# Mutating a minibinder against a DUF3703 domain-containing protein

An arginine in a target loop stood out at this site, with a helix and a loop of the binder gathered around it. The target was a DUF3703 domain-containing protein from Alphaproteobacteria, and the binder was a 73-residue, three-helix miniprotein.

Target sequence: MGREIISAALAQEYRLHAEALQAGDIPSAWNHLERAHILAQAWLVPHIVSHGKMLAFAVAQRDWREAAGQILRLVLAPLGNLTGRLPFGNTGRSIVNAFAPMDIPPDLAVILTRGDE

Starting binder sequence: MTVVEFLKILLAFLQTLAVEGGLAKYLTDPIDDVKELIDALENDPPYTKKDRRRAIRRGLNVANGLPDDANDD

Every verdict on binding came from a prediction, and the structures too were computed rather than measured.

The arginine, Arg85, was surrounded by the binder's Leu37, Ala40, Leu41, Asp44, Pro46 and Tyr47. Binder helices 1 and 2 covered the target's hydrophobic Leu72, Val75, Leu76 and Leu79, while helix 3 lay against target Phe88 and the helix from Pro106 to Asp116. Each step mutated the parent sequence, meaning the best design up to that point, and was compared with it.

## 1. L37A/I56R

Predicted affinity decreased sharply with L37A/I56R. Binder Leu37, in helix 2, had rested against target Leu79, Arg85 and Phe99, and Ile56, in helix 3, against target Ala109, Leu112 and Thr113. The mutant could not be placed reliably. Shortening one hydrophobic anchor and charging another could each have been responsible.

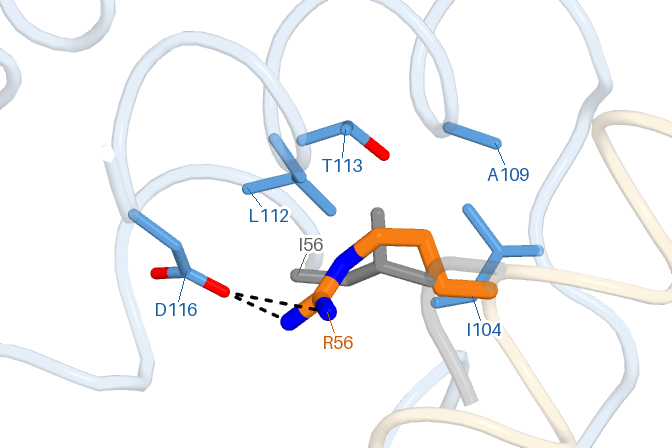
I56R near target Ala109, Leu112 and Thr113, with the old side chain gray, the new one orange and target residues blue. Only one of the repeated predictions is pictured each time, with dashes for its possible hydrogen bonds; a bond that most other predictions lack is treated as absent in the text.

## 2. D33Q/V62S

D33Q/V62S made predicted binding much weaker, and no dependable complex emerged. In the parent sequence, Asp33 of helix 2 formed a salt bridge with target Arg73, and Val62 of helix 3 touched target Pro106. Glutamine lacks the charge and serine offers little nonpolar surface, but the two effects were not separated.

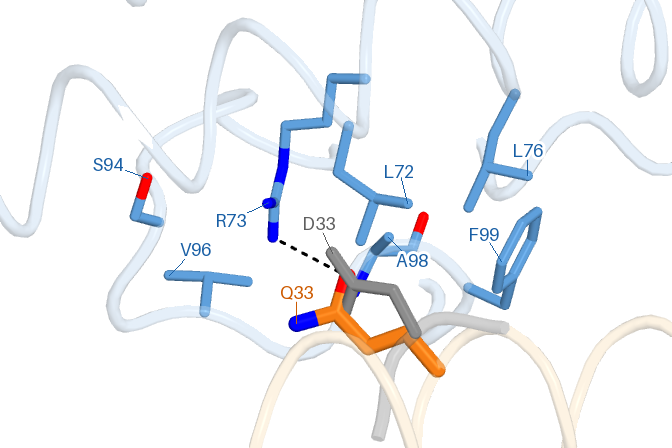
D33Q among target Leu72, Arg73, Ala98 and Phe99.

## 3. L41M/D44E

By the model, L41M/D44E was far less likely to bind. Binder Leu41 had leaned on target Thr83 and Arg85, and Asp44, in the following loop, had hydrogen-bonded to Arg85 through its backbone. Both mutations were conservative, and with the mutant's placement uncertain, the contacts did not explain so large a loss.

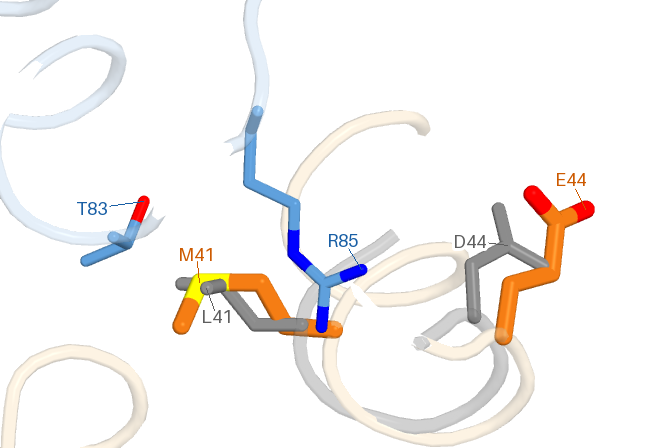
L41M and D44E beside target Thr83 and Arg85.

## 4. E36S

E36S increased predicted affinity. Serine kept the hydrogen bond from helix 2 to target Asn97 and added contact with target Phe99, while binder Asp33 gained a hydrogen bond to the backbone of target Ala98. The shorter, uncharged side chain may have let the helix settle better against this loop. The mutant became the parent sequence.

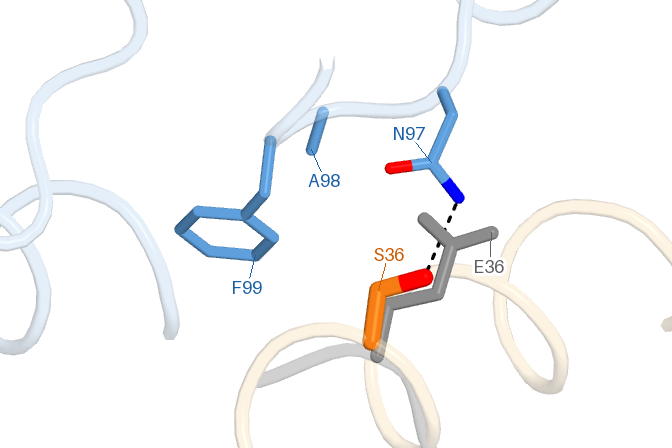
E36S facing target Asn97, Ala98 and Phe99.

## 5. L37Y

L37Y was predicted to be strongly deleterious. Like leucine, the binder's tyrosine met target Arg85 and Phe99. It also reached target Leu76 and Leu79, and hydrogen-bonded to Thr83 and the backbones of Leu79 and Gly80. However, binder Val34 lost target Leu76. The ring probably crowded the site, at a cost that its added contacts did not repay.

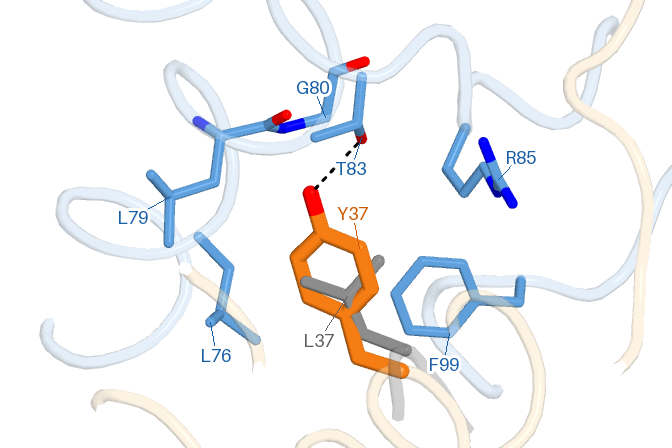
L37Y amid target Leu76, Leu79, Gly80, Thr83, Arg85 and Phe99.

## 6. D29H/D44A

Predicted binding was much stronger with D29H/D44A, and both mutations were carried forward. In helix 2, His29 lay against target Ser94 and Ile95, which aspartate had only grazed. Ala44 kept its backbone hydrogen bond to target Arg85, a bond that needs no particular side chain. Binder Ala40 also gained side-chain contact with Arg85, and Tyr47 with target Pro87. Closer packing or the removal of either acidic group could have helped.

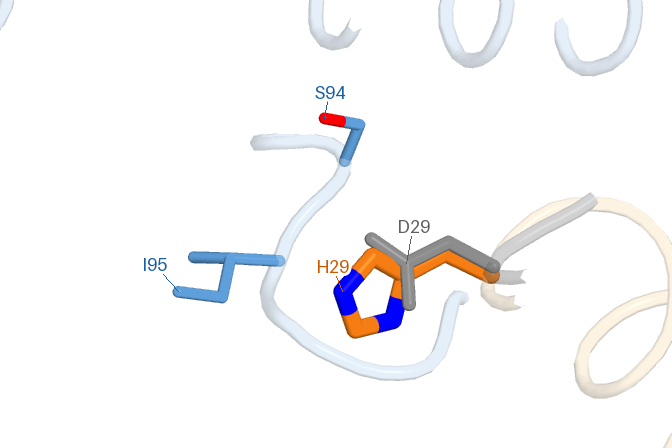
D29H next to target Ser94 and Ile95.

## 7. A55Y/G59L

With A55Y/G59L, predicted affinity was far lower. In helix 3, Tyr55 retained alanine's contact with target Phe88, added Ile104 and hydrogen-bonded to the Met102 backbone. Leu59 met target Asp103 and Ile104, where glycine had made only faint contact. Meanwhile, binder Asp51 lost target Phe88 and binder Ile56 lost target Thr113, suggesting that the added bulk shifted the helix.

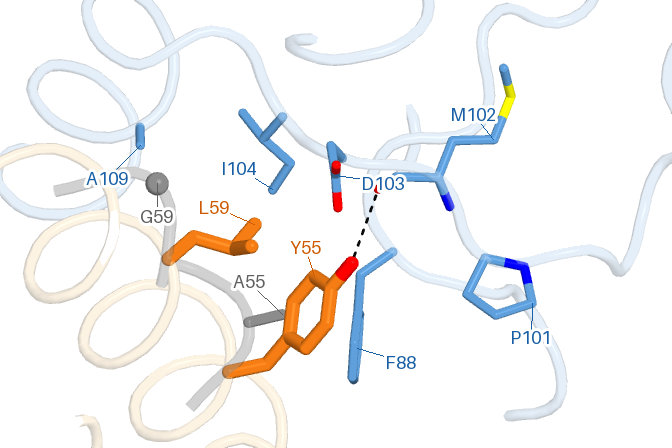
A55Y and G59L near target Phe88, Met102, Asp103 and Ile104.

## 8. H29A/A40V

H29A/A40V weakened predicted binding. Binder Ala29 gave up target Ile95 and only brushed Ser94. Val40 sat against target Arg85 as alanine had, but binder Leu37 lost its contact with that arginine. Either the missing histidine ring or the branched valine might have been at fault.

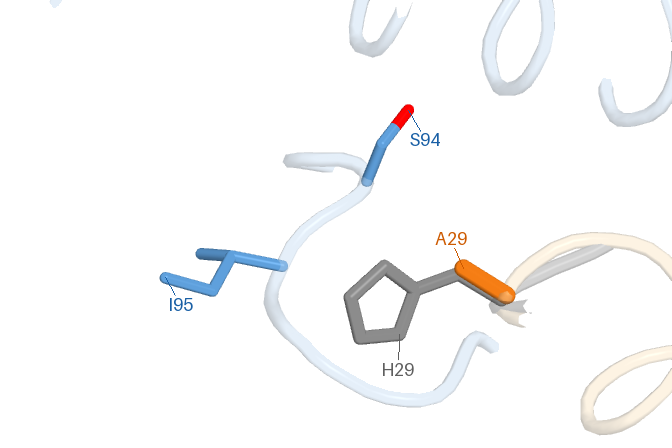
The H29A mutation of this pair, with target Ser94 and Ile95.

## 9. H29A

On its own, H29A was predicted to be roughly neutral, and the parent sequence kept His29. Contact with target Ser94 and Ile95 again dwindled, so it apparently contributed little. This pointed to A40V as the liability in step 8. It also suggested that step 6 had benefited from removing Asp29, from D44A, or from both, more than from histidine itself.

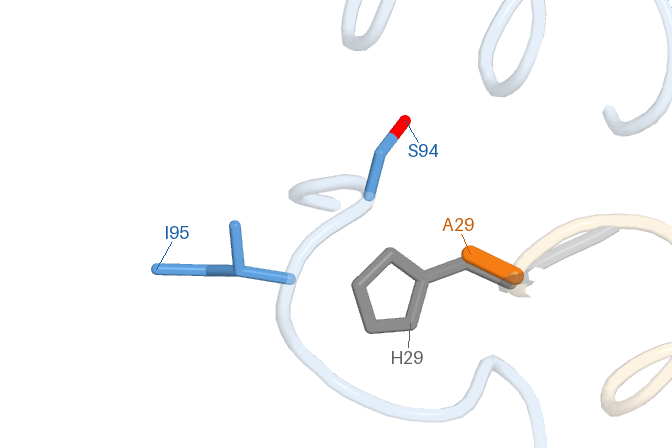
H29A alone, opposite target Ser94 and Ile95.

## 10. F6Y/L37A

A large decrease in predicted affinity followed F6Y/L37A. In helix 1, Phe6 had covered target Val75 and Leu79, whereas tyrosine held no lasting contact. Ala37 kept target Phe99 but fell short of Arg85. Binder Leu14 and Val34 also parted from target Leu72 and Leu76, respectively. A hydroxyl on a greasy surface, a cavity left by leucine, or both may have loosened the whole patch.

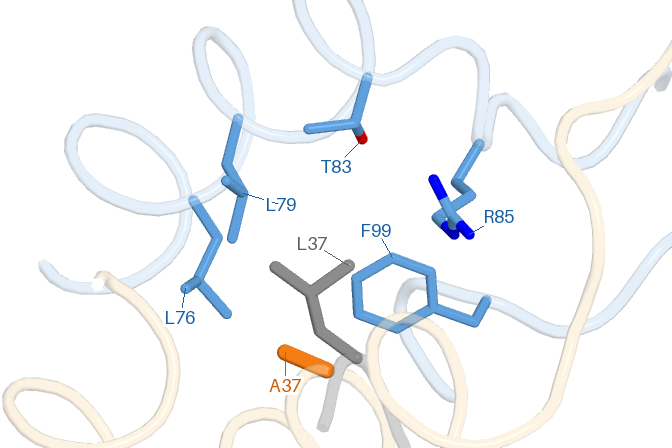
L37A with target Leu76, Leu79, Arg85 and Phe99.

## 11. S36N/P46L

The model rated S36N/P46L much less likely to bind. Binder Asn36 preserved serine's contacts with target Asn97 and Phe99, and Leu46 preserved proline's with target Gly84 and Arg85, although binder Asp33 no longer rested on target Ala98. These small differences hardly explained the result. Loss of proline's rigidity in the binder loop was one possibility, and extra bulk at position 36 another.

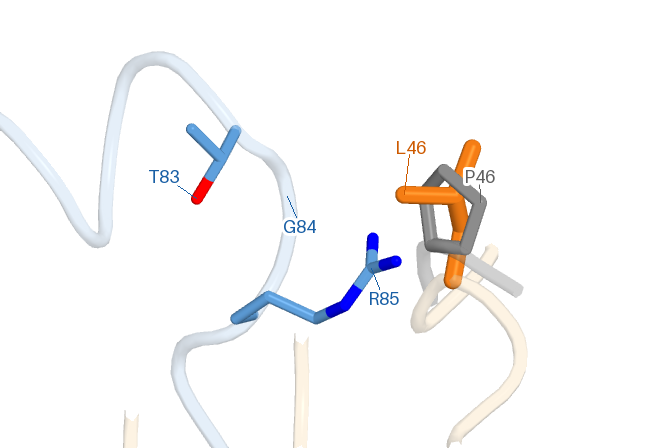
P46L alongside target Thr83, Gly84 and Arg85.

## 12. G59I

G59I left predicted binding far weaker. Binder Gly59 had skimmed target Ile104, Pro106 and Ala109, and isoleucine pressed on Ile104 alone. Back in the binder loop, Pro46 lost target Gly84, and Tyr47 lost target Arg85 and Leu86. A bulky, branched residue here seemed to lever helix 3 enough to disturb the loop before it.

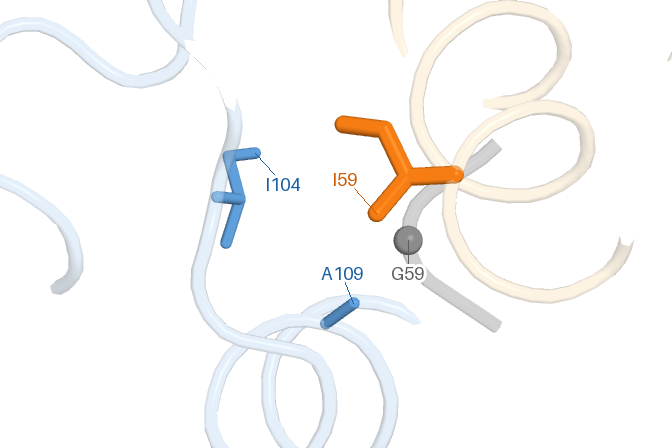
G59I close to target Ile104 and Ala109.

## 13. T28P/A40L

Predicted affinity was lower for T28P/A40L. Neither residue at binder position 28 engaged the target consistently. Leu40 stayed on target Arg85 and added Phe99, but binder Tyr47 lost Arg85 and binder Lys25 lost its side-chain contact with target Arg65. Proline may have distorted helix 2, or leucine may have crowded Arg85, as valine appeared to do in step 8.

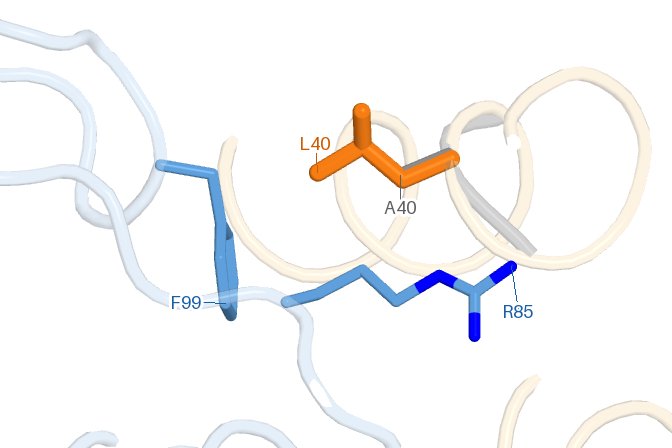
A40L beside target Arg85 and Phe99.

## 14. L14Q

L14Q was predicted to be deleterious. Leu14 of helix 1 had nestled against target Leu72, which glutamine scarcely reached. Farther off, binder Asp51 lost target Phe88. A polar amide was presumably a poor substitute in a contact between leucines.

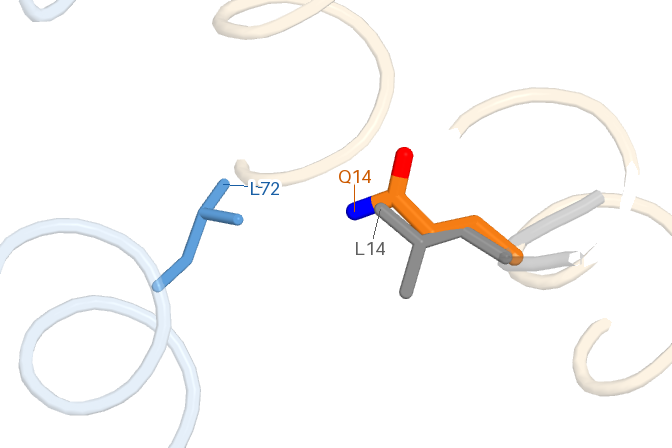
L14Q across from target Leu72.

## 15. L37R/I56V

Predicted affinity fell steeply with L37R/I56V, and the model found no convincing arrangement of the chains. Binder Leu37 had lain against target Arg85 and Phe99, so arginine there probably brought like charges together. Valine also shortened the side chain facing target Ala109, Leu112 and Thr113, and its share of the loss remained unknown.

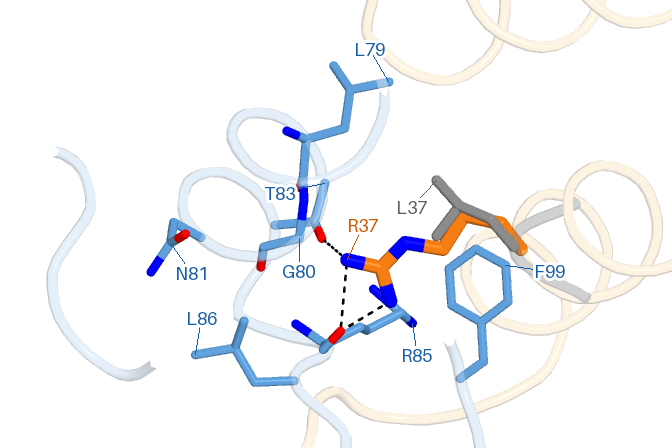
L37R near target Leu79, Thr83, Arg85 and Phe99.

## 16. Y26S

Y26S gave weaker predicted binding. In helix 2, Tyr26 had rested against target Trp64 and Arg65, while serine only skimmed target Arg65 and Ala68. Neighboring binder Lys25 lost its packing against Arg65 too. Since serine also carries a hydroxyl, the aromatic ring was probably the useful part.

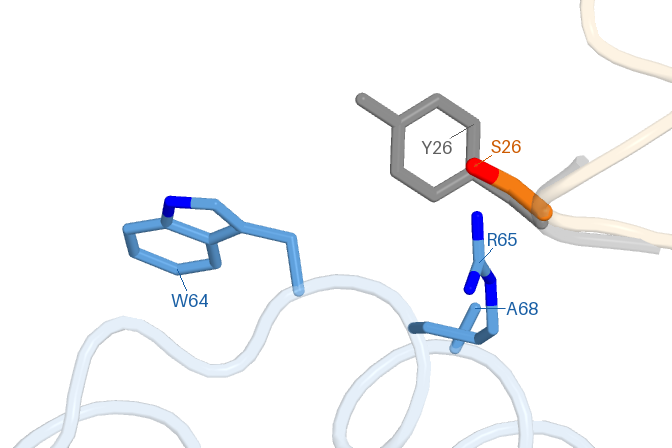
Y26S with target Trp64, Arg65 and Ala68.

## 17. K25I

Predicted affinity was essentially unchanged by K25I, which was not kept. Lys25 of helix 2 had touched target Arg65 and hydrogen-bonded to it through the backbone, despite their like charges. Isoleucine stayed in contact but shed both the repulsion and the bond, effects that may have canceled.

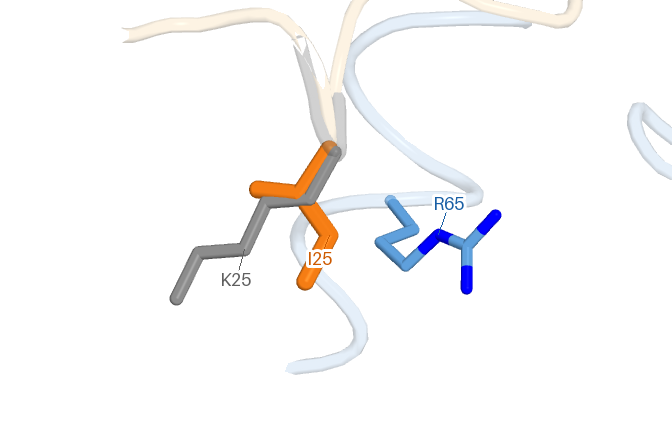
K25I next to target Arg65.

## 18. G59P/D68P

Predicted affinity was higher with G59P/D68P, and both mutations entered the parent sequence. Binder Pro59 sat firmly against target Ile104 and Pro106, which glycine had only brushed. Binder Leu60 gained target Ala109, while binder Val62 and Ala63 left Pro106. The compact ring may have fitted where leucine and isoleucine had not, or reshaped the end of helix 3. Binder loop position 68 had no persistent target contact before or after, but an indirect contribution could not be excluded.

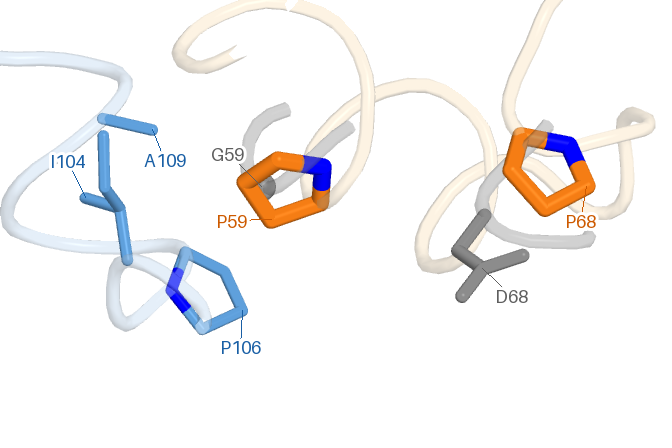
G59P and D68P, shown with target Ile104, Pro106 and Ala109.

## 19. S36F/L37I

S36F/L37I was predicted to be highly deleterious. Binder Phe36 touched target Asn97 and Phe99 but could not supply serine's hydrogen bond. Ile37 retained target Arg85 and Phe99, yet in helix 1, Phe6 lost target Leu79 and Leu14 lost target Leu72. The large ring or the altered branching may have shifted the binder across the hydrophobic patch.

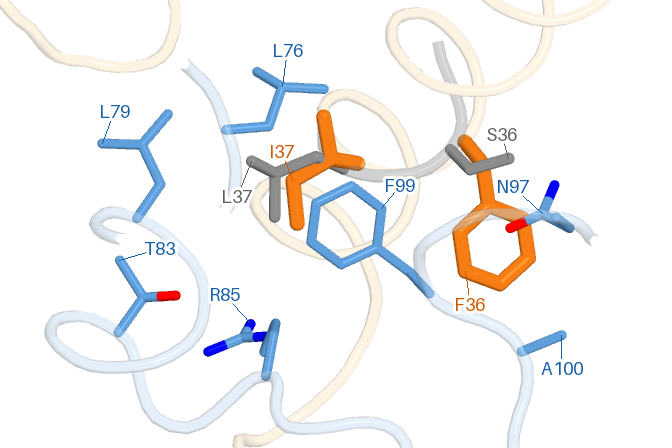
S36F and L37I among target Leu79, Arg85, Asn97 and Phe99.

## The final design and what the target favored

The best design came from step 18. It carried D29H/E36S/D44A/G59P/D68P, and its predicted affinity was far higher than that of the starting binder, with a confidently modelled interface.

Final binder sequence: MTVVEFLKILLAFLQTLAVEGGLAKYLTHPIDDVKSLIDALENAPPYTKKDRRRAIRRPLNVANGLPPDANDD

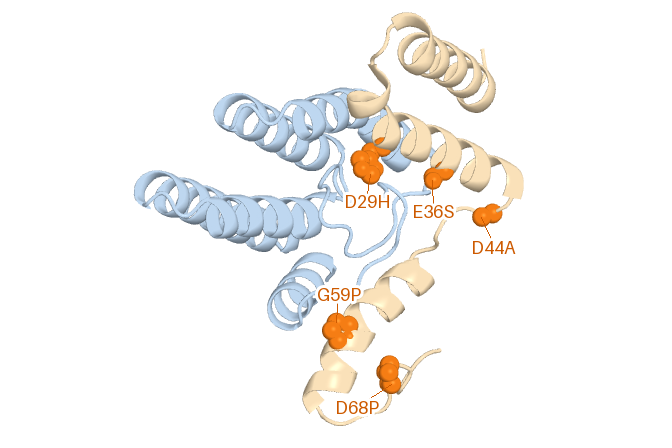
The whole final complex, with the target pale blue, the binder pale orange and side chains that differ from the start as orange spheres.

The predictions favored a close, uncrowded fit around target Arg85: leucines at binder positions 37 and 41, a small alanine at 40, and a loop carrying Ala44, Pro46 and Tyr47 that offered backbone hydrogen bonds to target Arg85 and Gly84. Every variant that replaced Leu37 had much lower predicted affinity, although only L37Y was tested alone.

Elsewhere, the model preferred nonpolar or aromatic side chains on nonpolar surfaces. Binder Phe6, Leu14 and Val34 covered the target patch from Leu72 to Leu79, Tyr26 met target Trp64, and Ile56 met target Ala109 and Leu112. The favored polar partners were an acid at binder position 33 for target Arg73, a small hydrogen-bonding serine at 36 for target Asn97, and Arg52, never varied, for target Asp116. Helix 3 fared best with compact residues, alanine at 55 and proline or glycine at 59, whereas positions 25 and 29 tolerated isoleucine and alanine, respectively.

Several of these preferences rested on paired mutations and were correspondingly less certain. Taken together, the predictions argued against bulk at binder positions 36, 40 and 59, polar groups in the hydrophobic contacts, and larger side chains that gained contacts of their own while displacing those of their neighbors.